Client: What surface of the target does my nanobody cover? The target is a bacterial YopX domain-containing protein.

Target: MGKKWPTNENIHIGGIFKETFRDECGSSCAFYQVVGKRAKTLVELRPIRGEDFVDETCNLGLGQVLVRPLPGQFFEDAEIITVGVCTPSAIDGRNWLHGRGEDSWRCFSEMRDGEIAHLSGYDGFYAIDKLKKEGKLPS

Starting nanobody: EVQLVESGGGLVQAGGSLGLSCSASGLISSDNAMGWYRQAPGKQREFVARIYSDGTTFYADTVKGRFTISRDNAKNTVYLQMNSLKPEDTAVYYCSSKFLGGPPYWGQGTLVTVSS

Structure prediction before any mutation:
Amino acid sequence: MGKKWPTNENIHIGGIFKETFRDECGSSCAFYQVVGKRAKTLVELRPIRGEDFVDETCNLGLGQVLVRPLPGQFFEDAEIITVGVCTPSAIDGRNWLHGRGEDSWRCFSEMRDGEIAHLSGYDGFYAIDKLKKEGKLPS
Amino acid sequence: EVQLVESGGGLVQAGGSLGLSCSASGLISSDNAMGWYRQAPGKQREFVARIYSDGTTFYADTVKGRFTISRDNAKNTVYLQMNSLKPEDTAVYYCSSKFLGGPPYWGQGTLVTVSS
């Protein structure tokens, strides 16, 4: 068979994907849930909220915080993002999605059940401040 | 589509003051961070200040005590008050916005020139 473009057939509605950003302010991540599929090659994502928490592995002085996605908890004023499908990872079969047009540099990686992401730097410091205000960390 | 439009740039004498503003439209969520970065000629873009929707702020060490970031959530507008300006503050200033954890969006920039 000849070369084929990746299709969305293995992407399921409700699947969770993450996007990771790193800059001089630290690292952060965003979570997205699949809300639709179009044509054979396109996937529709909506951003979802994450839950911040800490454990003994977190260096709070560096703003290190753990975050898990919250399925179904959408940013309700956020627009749907249409993305393309990458060839799955040859190592573990993990699905990847990519932005389109001017956003083609953006990559979205599939999350498995129970997977945890990380923050550091200013978004982490902000999360720590909120956890303290909520009584989940000592002031 | 998120759009950010800066205003308020210009030429100012060292020791002077200048206020920048940035209007945002199409924001992903009101639960966001807005901020300012700057890029001087021949240098990498650097962080200046950030403000979260609940009013929490962070500043680069080089501007602490001189610059103040603020926001008007009802107008989707972020402000940067710059006092005691120095020639090394000369740069193109970029507004930024991101929902928590999300990608940054950038404005087109506004030039600030501080003459000695």

Consultant: It covers several strands, their neighbouring loops and a helical stretch, mixing aromatic and charged side chains. All structures and binding effects here are inferred by computation, not observed. Numbering is sequential along each chain, not an antibody scheme. Each candidate is compared with the baseline, the best design so far.

Client: In CDR3, Phe99 rests on target Ala30, Pro47 and Phe75, and Gly101 shares a backbone hydrogen bond with Ala30. Does Phe99Tyr + Gly101Ser favour complex formation?

Consultant: Predicted formation is about the same, so the baseline stays. Tyr99 keeps only target Phe75, while Ser101 hydrogen-bonds to Asp52. Gains and losses may cancel.

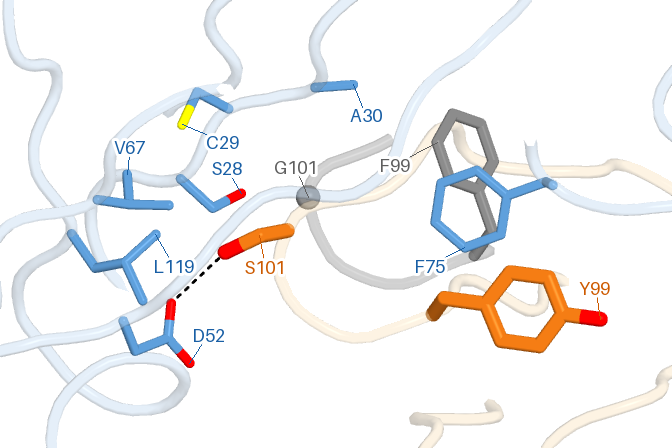
Phe99Tyr + Gly101Ser near target Ala30, Asp52 and Phe75, with old side chains gray, new ones orange and target residues blue. The close-ups each come from a single predicted structure, whose polar contacts are dashed; only those that persist from model to model count as bonds in the text.

Client: CDR3's Leu100 lies against target Tyr126, and Pro104 grazes Phe21. Does binding rise after Leu100Arg + Pro104Arg?

Consultant: Yes, predicted binding rises greatly, making this the baseline. Arg100 forms salt bridges with target Asp52 and Glu134, despite the like charge of Lys130 alongside, and Arg104 lies against Phe21. Long, positive side chains may suit this acid-rich surface, though neither replacement can be credited alone.

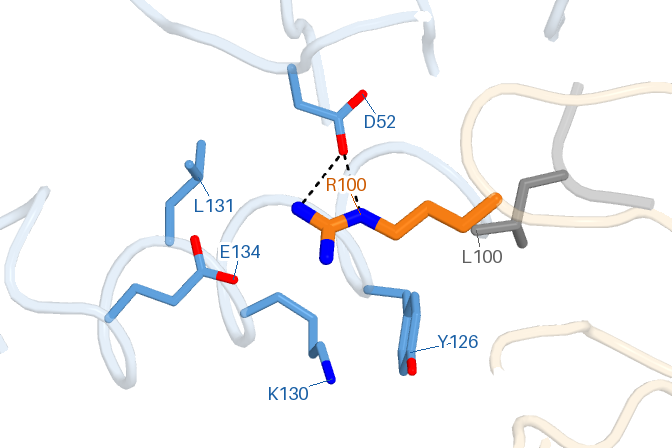
Leu100Arg among target Asp52, Tyr126, Lys130 and Glu134.

Client: CDR2's Asp54 pairs with target Lys133, and CDR3's Pro103 sits on Pro47 and Phe75. How would you classify Asp54Gly + Pro103Ile?

Consultant: As strongly affinity-reducing in the prediction, so it is dropped. The binder shifts, Gly54 trades the salt bridge for a backbone hydrogen bond to target Tyr126, and Ile103 meets Arg106. Proline's rigid ring may have been holding CDR3 in place.

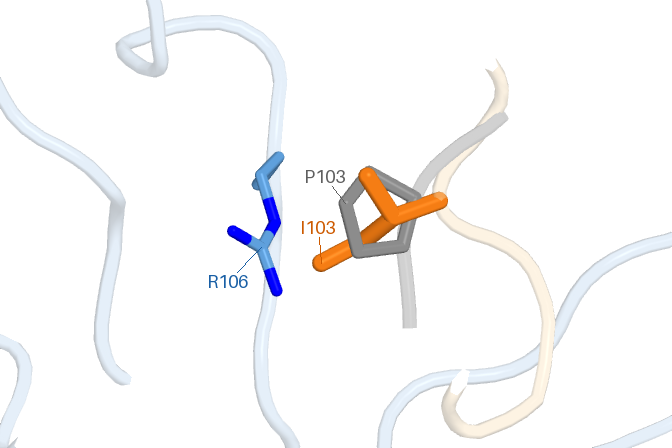
Pro103Ile near target Arg106, with the old binder laid onto the new pose.

Client: CDR2's Phe58 touches target Tyr122, and Gly101 now bonds backbone to backbone with Gly50. Does Phe58Tyr + Gly101Asn disrupt association?

Consultant: No, predicted association is promoted, and this becomes the baseline. Tyr58 keeps target Tyr122, while Asn101 fits against Gly50 and Val67 and hydrogen-bonds to Asp52. The amide may help by combining packing with a polar bond, but the tyrosine could contribute too.

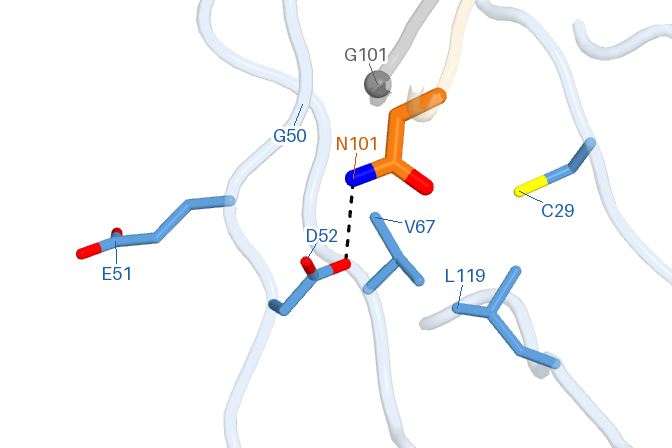
Gly101Asn beside target Gly50, Asp52 and Val67.

Client: CDR1's Asp31 packs and hydrogen-bonds with target Tyr126 and pairs with Lys130, while Asn101 holds Gly50, Asp52 and Val67. Would Asp31Glu + Asn101Gly disrupt binding?

Consultant: Yes, modelled binding weakens, so the baseline stands. The longer Glu31 keeps target Lys130 but loses Tyr126, and Gly101 has only a backbone bond to Gly50. Either loss could be responsible.

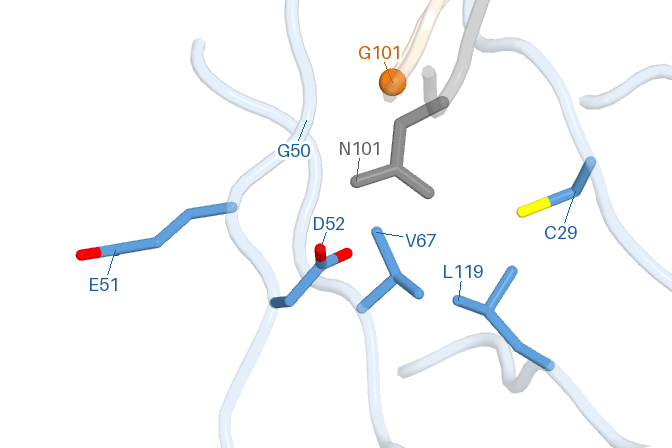
Asn101Gly beside target Gly50, Asp52 and Val67.

Client: CDR2's Arg50 bridges target Asp23 and Asp123 and touches Cys25. CDR3's Gly102 skims Phe21, Cys29, Ala30 and Phe75. Is Arg50Leu + Gly102Tyr a gain-of-binding variant?

Consultant: No, it is predicted to lose heavily and is discarded. Leu50 only brushes target Tyr122, and Tyr102 finds no firm contact. Leucine cannot pair with the two acids, and the loop may need glycine's flexibility.

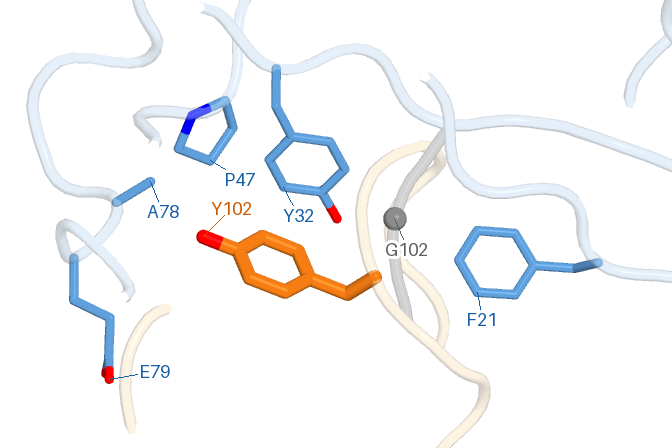
Gly102Tyr near target Phe21, Pro47 and Ala78, with the old binder laid onto the new pose.

Client: CDR3's Lys98 touches target Phe21 and bonds to the Cys29 backbone, while Arg100 bridges Asp52 and Glu134. Is complex formation favoured by Lys98Arg + Arg100Ser?

Consultant: It is predicted to be disfavoured, so we keep the baseline. Arg98 adds bonds to target Ser28 and Asp123, but Ser100 loses both bridges, and binder Ile28 leaves target Phe75 and Ala78. Those losses may outweigh the additions.

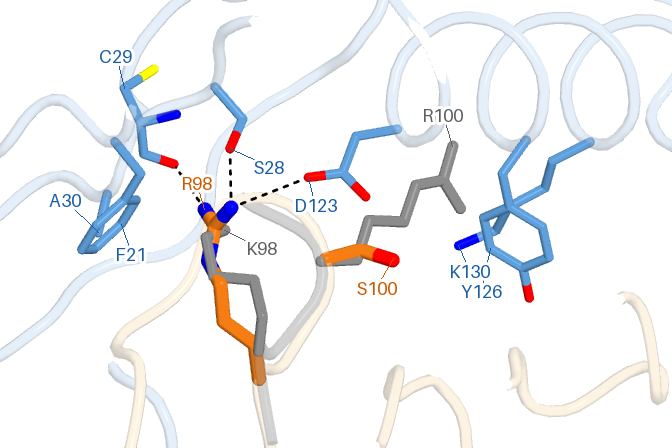
Lys98Arg + Arg100Ser near target Ser28, Cys29, Asp123 and Tyr126.

Client: CDR1's Ile28 nestles against target Phe75, Asp77 and Ala78, and Arg104 against Phe21. Does binding rise with Ile28Val + Arg104Phe?

Consultant: No, computed binding falls, and neither is kept. Val28 retains only target Asp77, adding a backbone bond, while Phe104 still meets Phe21. Valine may fill the site less well, and the lost positive charge may matter.

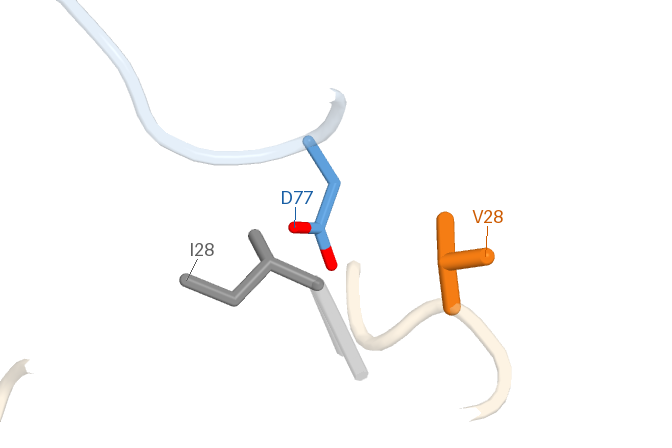
Ile28Val beside target Asp77, with the old binder laid onto the new pose.

Client: Pro103 sits on target Tyr32, Pro47 and Phe75, and Arg104 on Phe21. Where does Pro103Met + Arg104Tyr fall?

Consultant: It is predicted to be sharply affinity-reducing and is set aside. Tyr104 keeps target Phe21, but Met103 merely grazes Tyr32. A flexible chain probably cannot reproduce proline's compact fit.

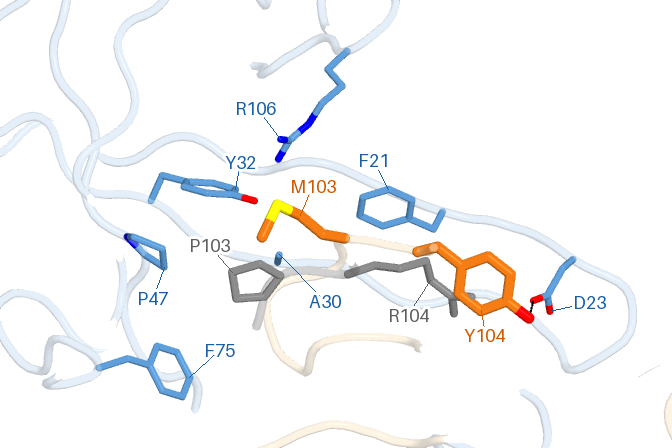
Pro103Met + Arg104Tyr near target Phe21, Tyr32, Pro47 and Phe75.

Client: Ile28 and Pro103 both touch target Phe75, among their other partners. Does Ile28Lys + Pro103Met disrupt association?

Consultant: Yes, severely in the model, so the baseline holds. Lys28 keeps only target Asp77, without a salt bridge, and Met103 only Pro47. Uncovering the Phe75 ring is a plausible cost.

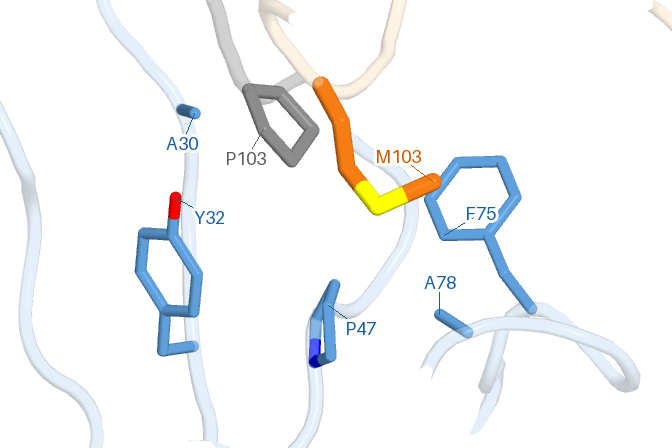
Pro103Met near target Tyr32, Pro47 and Phe75.

Client: CDR2's Ser53 hydrogen-bonds to target Tyr126, and Pro103 occupies the Tyr32, Pro47 and Phe75 patch. Would Ser53Val + Pro103Leu disrupt binding?

Consultant: Yes, predicted binding drops steeply, and we leave it. Val53 lacks the bonding hydroxyl, and Leu103 moves to target Trp105 and Arg106. Being hydrophobic seems insufficient to replace this proline.

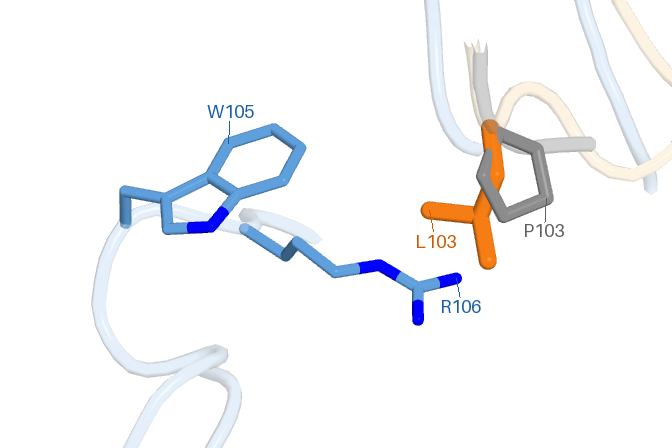
Pro103Leu near target Trp105 and Arg106, with the old binder laid onto the new pose.

Client: Arg100 and Asn101 both engage target Asp52, with Glu134 and Val67 among their other contacts. Does Arg100Ser + Asn101Phe count as a gain?

Consultant: No, a large loss is predicted, so nothing carries forward. Phe101 spreads across target Phe31, Gly50, Glu51, Asp52 and Val67, while Ser100 hardly reaches anything. Broader packing apparently cannot make up for the polar bonds lost at both positions.

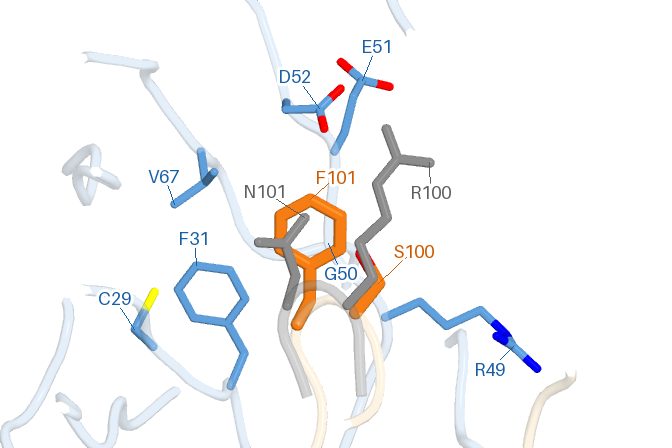
Arg100Ser + Asn101Phe near target Phe31, Gly50, Asp52 and Val67.

Client: Ser53 bonds to target Tyr126, and Arg100 to Asp52 and Glu134. Is complex formation favoured or disfavoured by Ser53Tyr + Arg100Val?

Consultant: Neither; predicted formation is about unchanged, and the baseline remains. Tyr53 only skims target Tyr126, while Val100 packs against it. That packing may compensate, but the contacts don't fully explain this. Arginine's salt bridges appear dispensable here.

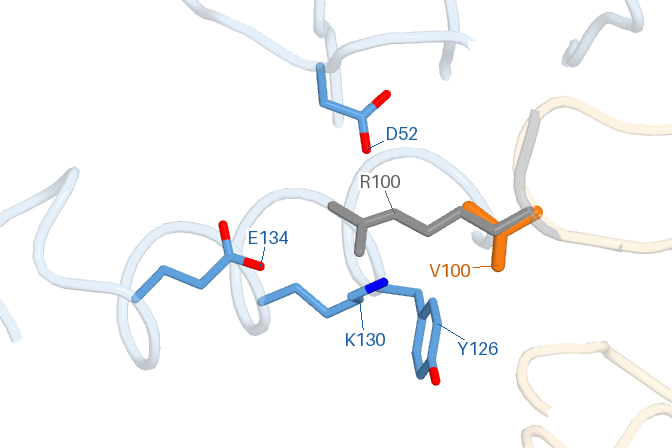
Arg100Val among target Asp52, Tyr126, Lys130 and Glu134.

Client: CDR2's Tyr52 lies against target Tyr122 and Tyr126, hydrogen-bonding to Asp123 and the helix backbone. Tyr58 also touches Tyr122. Does binding rise after Tyr52Lys + Tyr58Ser?

Consultant: No, it is expected to fall, so both are dropped. Lys52 keeps the packing and pairs with target Asp123 but loses the backbone bonds. Ser58 still touches Tyr122, although binder Phe47 no longer does. Aromatic rings probably cover this helix better.

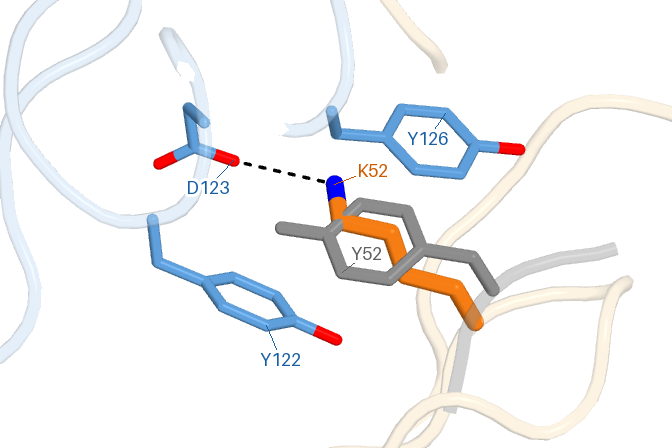
Tyr52Lys beside target Tyr122, Asp123 and Tyr126.

Client: Tyr58 leans on target Tyr122, and Asn101 on Gly50, Asp52 and Val67. How would you classify Tyr58Ser + Asn101His?

Consultant: Affinity-reducing by prediction, leaving the baseline in place. His101 keeps asparagine's partners and adds target Phe31 and Glu51. Ser58 still reaches Tyr122, but binder Phe47 loses that contact again, hinting that the cost lies in shrinking position 58.

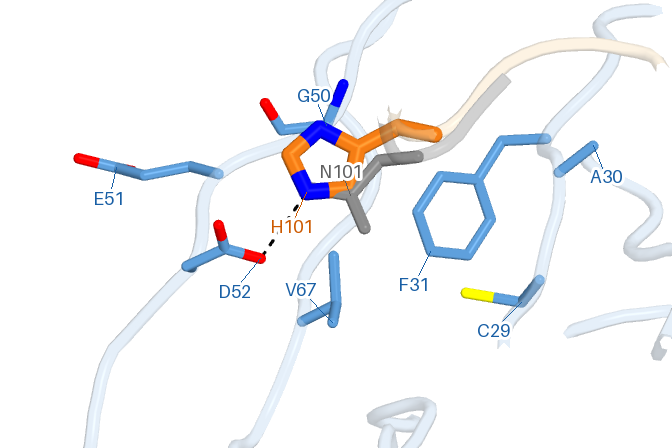
Asn101His near target Phe31, Gly50, Glu51, Asp52 and Val67.

Client: With Tyr58 on target Tyr122 and Gly102 just brushing the Phe75 area, does Tyr58His + Gly102Asn disrupt association?

Consultant: Yes, predicted association suffers badly, and neither is adopted. His58 touches target Cys25 and Tyr122, and Asn102 meets Phe75. The binder shifts, and its Ile28 and Ser29 lose Phe75, perhaps displaced by the new side chain at 102.

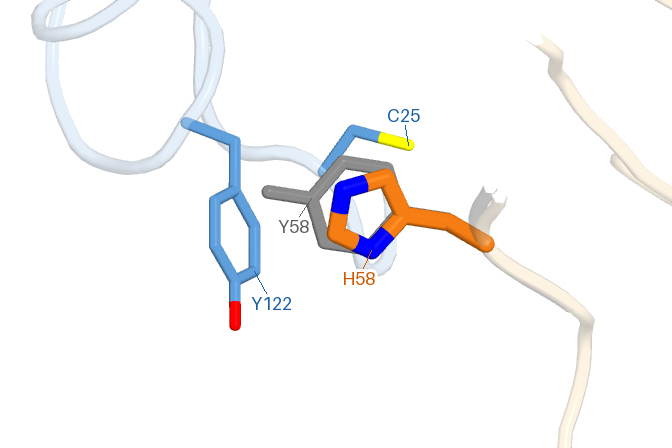
Tyr58His beside target Cys25 and Tyr122, with the old binder laid onto the new pose.

Client: Asp54 now rests on target Tyr126 near the like-charged Asp129, and Lys98 contacts Phe21 and Cys29. Would Asp54Gly + Lys98Arg disrupt binding?

Consultant: Yes, computed binding declines, so the baseline stays. Gly54 removes the repulsion but nearly loses target Tyr126. Arg98 again gains Ser28 and Asp123, and again binder Ile28 and Ser29 leave target Phe75, suggesting that arginine unsettles CDR1.

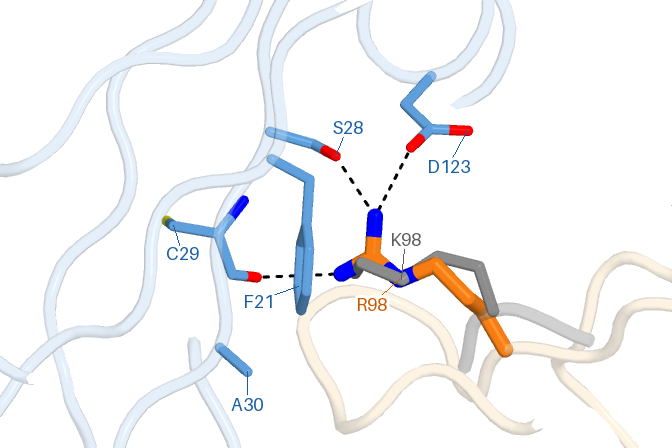
Lys98Arg near target Phe21, Ser28, Cys29 and Asp123.

Client: Ile28 covers target Phe75, Asp77 and Ala78, and Gly102 lightly touches Phe75. Is Ile28His + Gly102Ser a gain-of-binding variant?

Consultant: No, the predicted loss is large, and it is discarded. His28 keeps only target Phe75, which Ser102 also meets, while binder Ser29 loses it. Even a small side chain at 102 may disturb this corner, though histidine could share the blame.

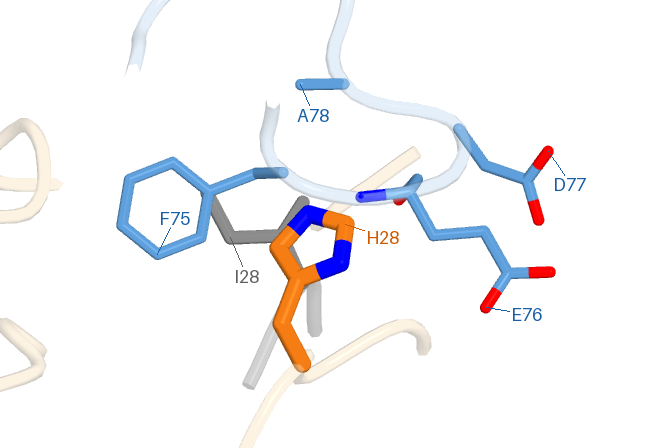
Ile28His near target Phe75, Asp77 and Ala78.

Client: Which design comes out best?

Consultant: The one carrying Phe58Tyr + Leu100Arg + Gly101Asn + Pro104Arg. It is predicted to bind far better than the start, with a confidently modelled interface.

Final nanobody: EVQLVESGGGLVQAGGSLGLSCSASGLISSDNAMGWYRQAPGKQREFVARIYSDGTTYYADTVKGRFTISRDNAKNTVYLQMNSLKPEDTAVYYCSSKFRNGPRYWGQGTLVTVSS

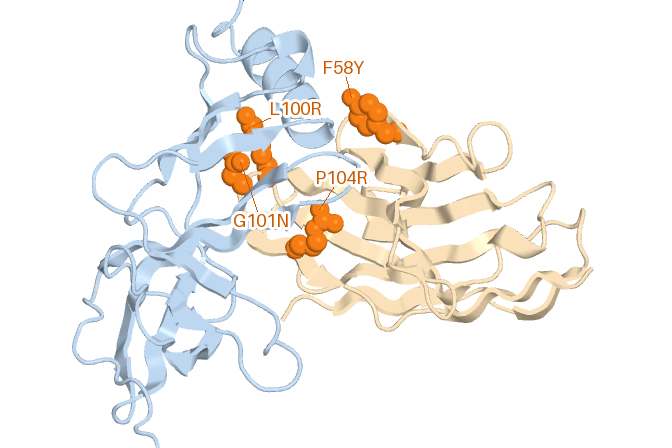
The final complex, with the target pale blue, the binder pale orange and side chains that differ from the start as orange spheres.

Client: What does this target want from a binder?

Consultant: Replacements came in pairs, so preferences at single positions are inferences. Along the target helix, the predictions favour aromatic binder residues at 52 and 58 against Tyr122 and Tyr126, with the short Asp31 reaching Tyr126 and Lys130. They favour binder Arg50 between target Asp23 and Asp123.

In CDR3, they favour lysine at 98, a polar asparagine at 101 bonding to target Asp52, and arginine at 104 beside Phe21. Arginine suits 100, though valine is tolerated alongside binder Tyr53.

Around target Phe75, they favour the binder's branched Ile28, small Gly102 and rigid Pro103. Avoid replacing that glycine or proline, since every candidate that does so has a large predicted loss. Avoid serine at 58 or 100 too, and be wary of new contacts that come at the expense of existing ones.